The target is a hemerythrin-like domain-containing protein from Alphaproteobacteria.

Target sequence: MTDHPIREAVMPIMTWDDSLDIGVHDMNREHRDILDAMNAIYDATQAGKKGQPVIAMINHLGAVTARHFRDEEIFMAKIDYADLENHKRVHTKLLKDFAMHQAAAVAADGVPTTEFFQFLRLWLAAHIKCIDRKYADYSRAPKGAAGSAR

Starting minibinder: QAASRSDSARDADRIIAFFDRKQRKIRRLVRRIARRGGADAPAEWEAFFAEMERELEEFERELDRQR

Backbone model:
Amino acid sequence: MTDHPIREAVMPIMTWDDSLDIGVHDMNREHRDILDAMNAIYDATQAGKKGQPVIAMINHLGAVTARHFRDEEIFMAKIDYADLENHKRVHTKLLKDFAMHQAAAVAADGVPTTEFFQFLRLWLAAHIKCIDRKYADYSRAPKGAAGSAR
Amino acid sequence: QAASRSDSARDADRIIAFFDRKQRKIRRLVRRIARRGGADAPAEWEAFFAEMERELEEFERELDRQR
């Protein structure tokens, strides 16, 4: 007979760590909100949930993400970030990719695939590390001849 | 200096291409694991994401150097 632990460890699909911290408090919080929404979907699926409850969680992740991208674009506009338009192009691409995976999960009656969850890990980690760090670094650059667009 | 407009557009294209490449690789890996009955998933996904992390670090350094 196999012994089971009295307490089971929580095993999220993705864990927050310092590599995701971009140094912009409000954006880190919004990234954490997306991460929590992703993990909630994963936990529900691992618990055998499917159908409308899981679809609702996926829709919620979509709404949180869209709001977050809007907040980032507002922040980038406020700091006069030179690459704002290209960042928006990446956001548009990421929302399109999410929508395709979302539609597939809805068509599967709220049974997301392994591909869905691995996409979410890739999607969030790469978004933060590839492009969000750039505006965050820009926001902290010393004002002067070397660091500013004019 | 601020990045030139063509450098910034090129960076965005490279980022989009990176996402497309990794998504295609995810699909290929899912199909490969499924053909084997799915039992070996954890190690292969860990390896995929370890490679992705290394690629992101290199990509970030290259983008920063151009700026």

All structures and binding effects here are computed estimates that await experimental confirmation.

## Trial 1

The F19H/W45L variant's predicted affinity for the target is maintained. On binder helix 1, His19 keeps phenylalanine's contacts with target Leu94, Leu122 and Trp123, trades Ala126 for Phe119, and hydrogen-bonds to Asp97, perhaps offsetting its greater polarity. On helix 2, Leu45 meets target Thr114 and Gln118, as tryptophan does. The starting design stays.

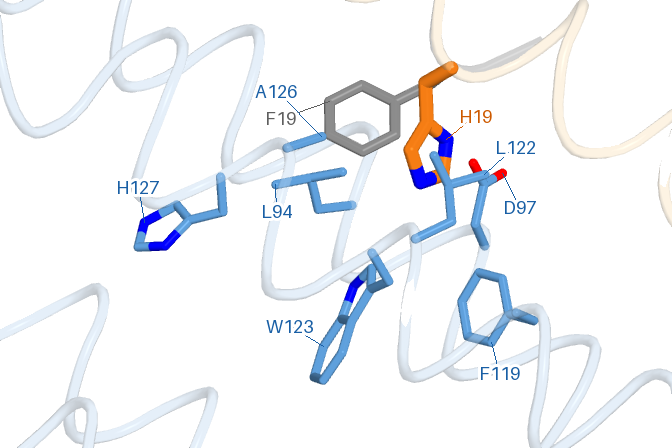
F19H (old side chain gray, new orange) is shown with target residues in blue, including Leu94, Asp97 and Leu122. In every panel, a dashed line is a polar contact in that particular model; the description keeps to bonds found in a majority of the models.

## Trial 2

The thing to know about D11E/V30M is that it leaves the modelled interaction essentially alone. Binder Glu11 preserves the salt bridge to target Lys134 but approaches the like-charged Asp83. Binder Met30 reaches target Thr114 as well as Glu115, without evident benefit. Neither substitution is kept.

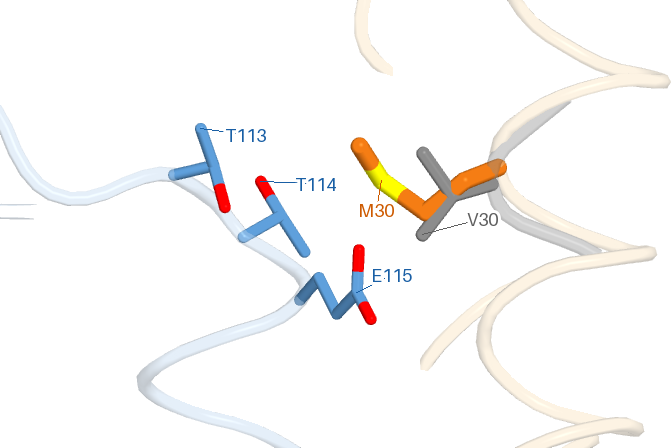
V30M is shown beside target Thr113, Thr114 and Glu115.

## Trial 3

D20Q/R27K likely gives a poorer binder than the best design so far. Binder Gln20 escapes repulsion from target Asp97 but gives up aspartate's salt bridge to Lys93. Binder Lys27 pairs with target Glu115, which arginine only grazes. The lost bridge may outweigh both gains, though the substitutions are not separated.

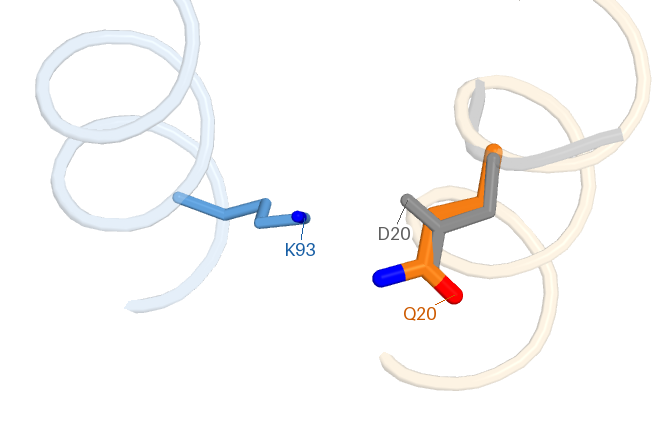
D20Q is shown beside target Lys93.

## Trial 4

In silico, the I16E/F18Q variant's affinity declines sharply relative to the best design so far. Beforehand, binder Ile16 rests against target Lys93, and binder Phe18 skims target Leu122 and Ala126. The variant cannot be placed reliably, so there are no new contacts to read. Making both hydrophobic residues polar may undermine the interface or the binder's fold.

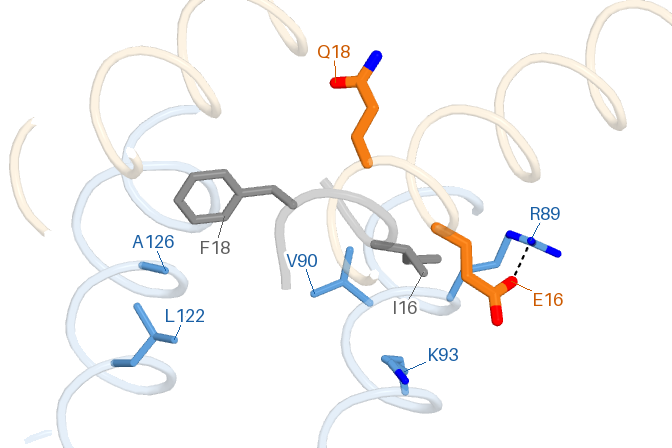
I16E/F18Q is shown with target Arg89, Val90, Lys93, Leu122 and Ala126.

## Trial 5

After A9E/K22G, the expected affinity is about the same. Binder Glu9 turns marginal contacts into packing with target Asn86 and a backbone hydrogen bond with Arg89. Binder Gly22 largely loses target Leu122, and binder Glu53 loses its bridge to target Lys129. Gains and losses may cancel, and the starting design stays.

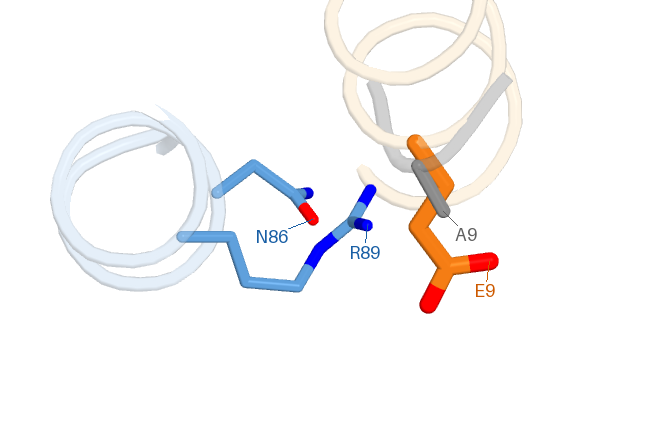
A9E is shown beside target Asn86 and Arg89.

## Trial 6

For the A9E/K22R/I26W variant, computed affinity declines steeply, and no dependable binding arrangement emerges. Binder Ile26 originally sits among target Glu115, Gln118 and Leu122, the last shared with binder Lys22. Since trial 5 tolerates A9E and the loss of Lys22, crowding by tryptophan is a plausible but unproven cause.

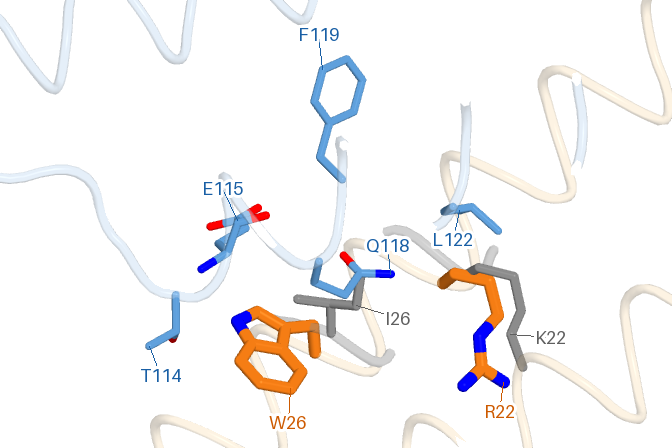
I26W and K22R are shown with target residues including Glu115, Gln118 and Leu122.

## Trial 7

The F19L/F49W variant's predicted affinity increases. Binder Trp49 retains phenylalanine's packing against target Gln118, Arg121 and Leu122, and adds a hydrogen bond to Gln118, which an indole NH can supply. The smaller binder Leu19 keeps only target Leu94 from its former hydrophobic partners here. Either substitution could drive the gain, and both are carried forward.

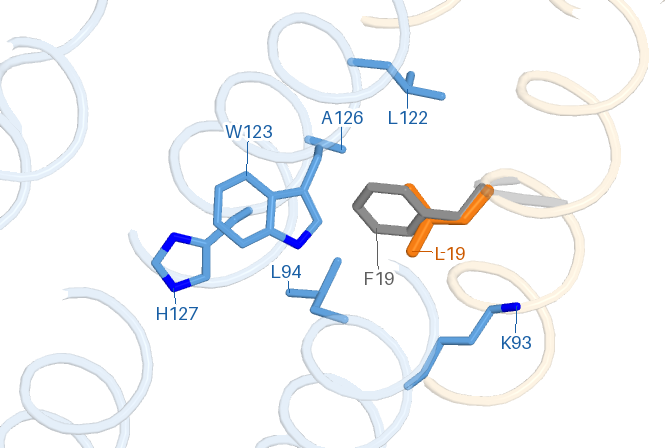
F19L is shown with target residues including Leu94, Leu122 and Trp123.

## Trial 8

I16M/L56I/E60A strengthens the modelled interaction with the target. Flexible binder Met16 extends beyond target Lys93 to Arg89 and Val90, while binder position 56 shifts from target Ala126 to Lys129. Binder Ala60 surrenders a salt bridge to target Arg133, but binder Glu57 now pairs with both that arginine and Lys129. Broader packing and rearranged charge pairs may each help. All three substitutions are carried forward.

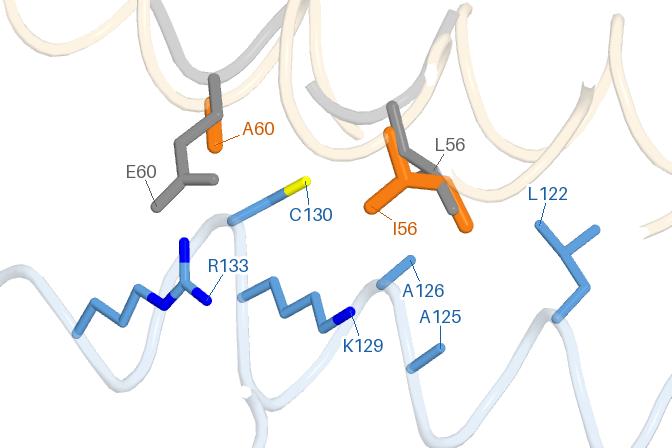
L56I and E60A are shown with target residues including Ala126, Lys129 and Arg133.

## Trial 9

With S8H/E53W/A60Y, the binder is predicted to be poorer than the best design so far. Binder His8 loses serine's hydrogen bonds to target Asp83 and Asn86, and binder Trp53 replaces the salt bridge to target Lys129 with packing. Binder Tyr60 gains contact with target Cys130, Arg133 and Lys134 and hydrogen-bonds to Asp137, apparently too little to repay the polar losses.

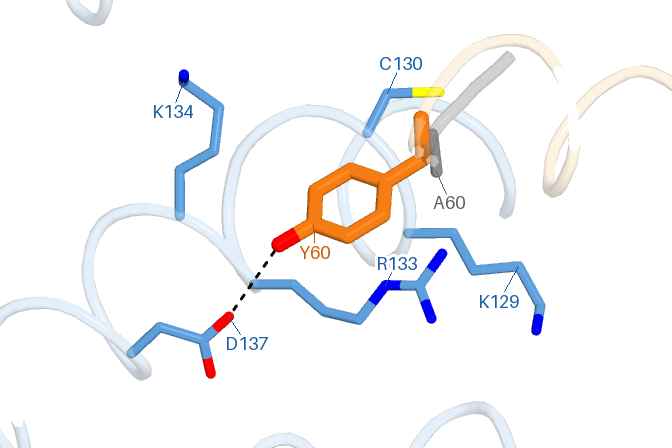
A60Y is shown with target residues including Cys130, Arg133 and Asp137.

## Trial 10

In silico, the A9R/R31A/E53D variant's affinity is on par with the best design so far. Binder Asp53 switches its salt bridge from target Lys129 to Arg121, suggesting that either partner serves. Binder Arg9 approaches the like-charged target Arg89, and position 31 has no lasting target contact either way. None is kept.

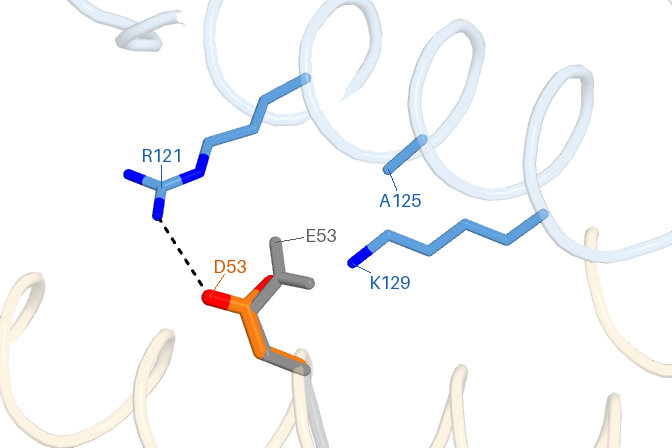
E53D is shown with target Arg121, Ala125 and Lys129.

## Trial 11

After Q23L/W49E/L63M, the expected affinity is lower. Binder Leu23 cannot make glutamine's hydrogen bonds to target Asp97 and His101. Binder Glu49 still hydrogen-bonds to target Gln118 but loses Leu122, and binder Met63 leaves target Cys130. The bridge from binder Glu53 to target Lys129 also disappears. Any of these losses could contribute.

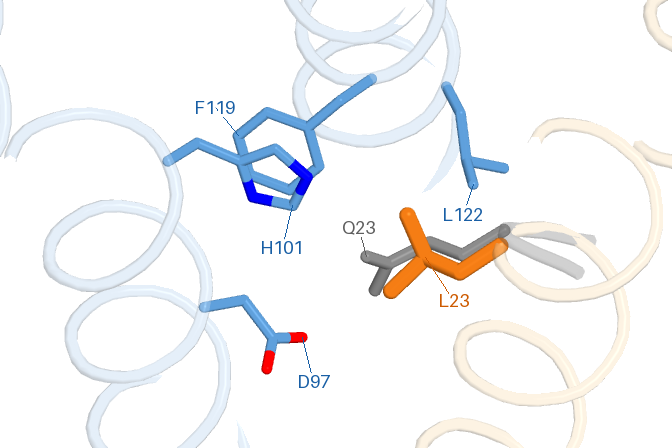
Q23L is shown with target Asp97, His101, Phe119 and Leu122.

## Trial 12

For the A9R/F59L variant, computed affinity holds steady. Binder Arg9, like alanine, only brushes target Asn86 and Arg89. Binder Leu59 preserves the contact with target Cys130, so an aromatic ring seems unnecessary there. The pair is not adopted.

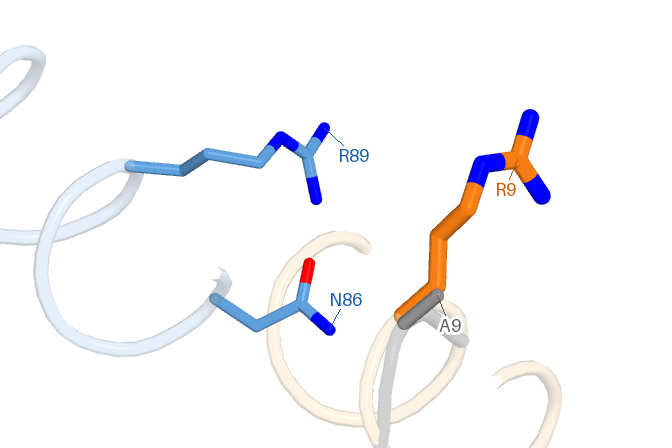
A9R is shown beside target Asn86 and Arg89.

## Trial 13

The A9R/E53D/R67Q variant's predicted affinity is maintained. Binder Asp53 again exchanges target Lys129 for Arg121, and binder Arg9 again lies near target Arg89. At the binder's end, Gln67 gains only a glancing contact with target Lys134. The best design so far stands.

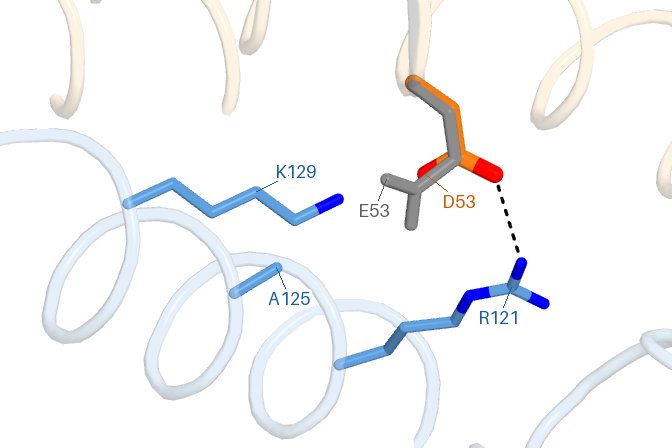
E53D is shown near target Arg121, Ala125 and Lys129.

## Trial 14

The thing to know about M16I/L19Q is that it weakens the modelled interaction. Restoring binder Ile16 drops target Arg89 and Val90. Binder Leu19, which now lies against target Lys93, Leu94 and Leu122, becomes a glutamine that meets Ala126 instead. Reduced hydrophobic packing is a likely cause, with each substitution's share unknown.

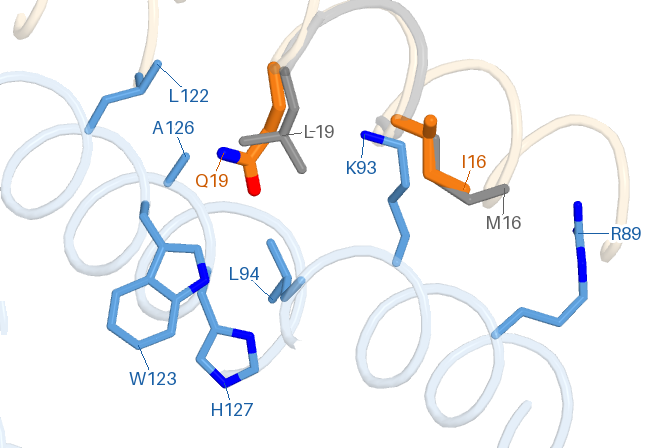
L19Q and M16I are shown with target residues including Lys93, Leu94 and Leu122.

## Trial 15

A9E/I15V/E57D gives a binder expected to match the best design so far. Binder Val15 keeps target Ile131 but loses Val90 and Cys130. Binder Asp57 loses target Arg133 and keeps its bridge to Lys129, which binder Glu53 gives up. Binder Glu9 stays peripheral. The contacts do not explain why these losses cost so little. None of the substitutions is kept.

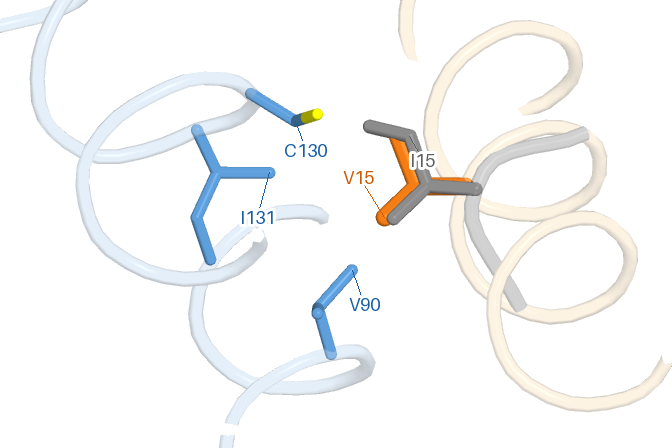
I15V is shown with target Val90, Cys130 and Ile131.

## Trial 16

In silico, the W45L/F59L variant's affinity is level with the best design so far, which stays. The leucines preserve the aromatics' contacts with target Thr114, Gln118 and Cys130. Binder Trp49 loses its hydrogen bond to target Gln118 but reaches Ala125, so that bond may be dispensable or offset by new packing.

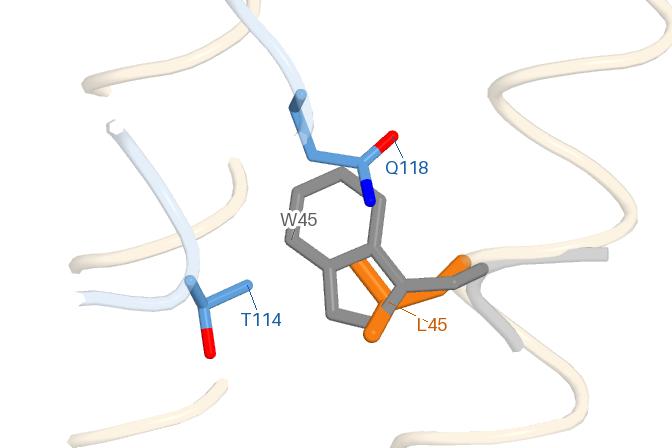
W45L is shown beside target Thr114 and Gln118.

## Trial 17

After I15V/R65A, the expected affinity is about the same. Although a carbon smaller than isoleucine, binder Val15 here retains target Val90, Cys130 and Ile131. Binder position 65 makes no persistent target contact before or after. Neither substitution is adopted.

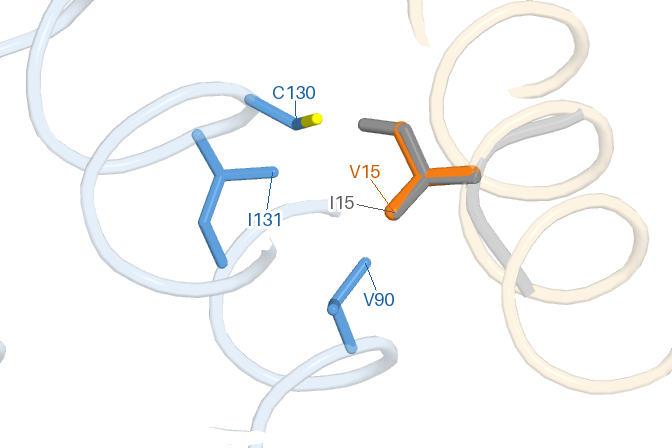
I15V is shown among target Val90, Cys130 and Ile131.

## Trial 18

For the A9R/I15V variant, computed affinity holds steady. Binder Val15 again reaches the same hydrophobic patch as isoleucine, and binder Arg9 sits near the positive target Arg89 without an apparent penalty. The pair is not kept.

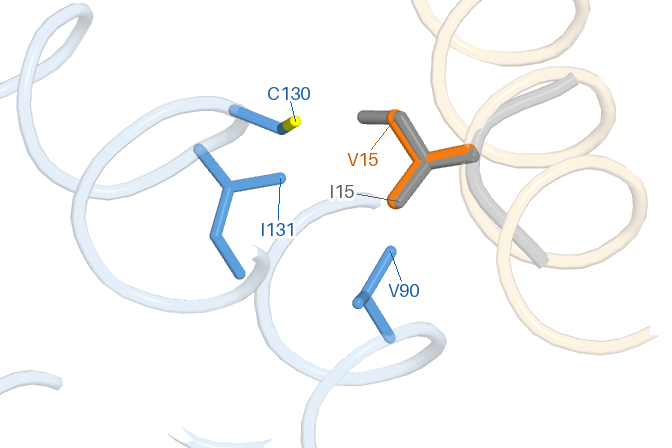
I15V is shown beside target Val90, Cys130 and Ile131.

## Trial 19

The I15V/E57D variant's predicted affinity is maintained. As in trial 15, binder Val15 keeps only target Ile131, and binder Asp57 bridges only to target Lys129. Slight shortening appears tolerable when each side chain keeps its chemical character. Neither substitution is carried forward.

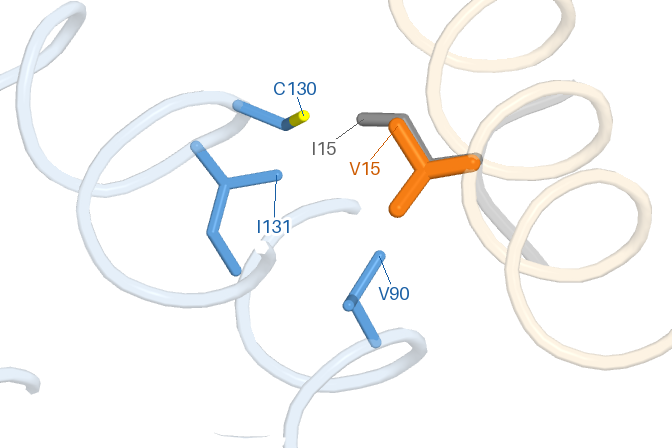
I15V is shown near target Val90, Cys130 and Ile131.

## The final design

The best design overall comes from trial 8. It carries I16M/F19L/F49W/L56I/E60A and is predicted to bind far better than the start.

Final sequence: QAASRSDSARDADRIMAFLDRKQRKIRRLVRRIARRGGADAPAEWEAFWAEMEREIEEFARELDRQR

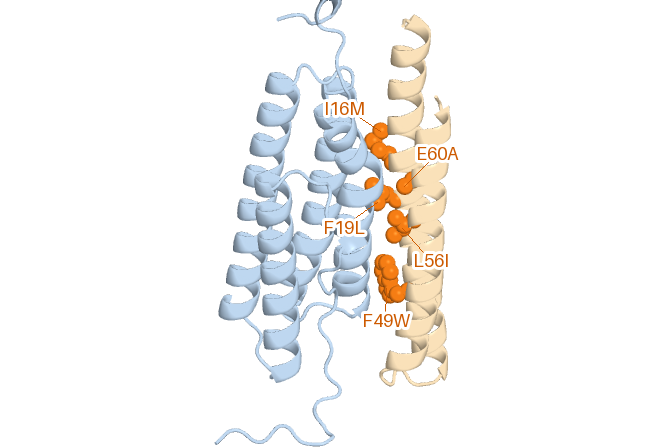
The final complex is shown with the target pale blue, the binder pale orange and the substituted side chains as orange spheres.

## What this target wants

The predictions favor a hydrophobic stripe flanked by polar partners, though every trial combines substitutions, so individual roles are inferred. On binder helix 1, they favor isoleucine or valine at 15, methionine at 16, leucine at 19 and isoleucine at 26, together covering target Val90, Leu94, Leu122 and Ile131. On helix 2, they favor tryptophan at 49 against target Gln118, Arg121 and Leu122, with isoleucine at 56 and alanine at 60. Leucine suffices at 45 and 59.

Around the stripe, the favored designs keep the hydrogen bonds of binder Ser8 and Gln23, and binder Asp20 opposite target Lys93. Either acidic residue serves at binder positions 53 and 57, facing target Arg121, Lys129 and Arg133. Binder positions 9, 31, 65 and 67 appear permissive.

The predictions disfavor combinations that strip those polar partners, crowd position 26 with tryptophan, or put glutamate at 16 or 49 or glutamine at 18 or 19. Histidine at 19, which is polar but keeps most of the hydrophobic contacts, is tolerated.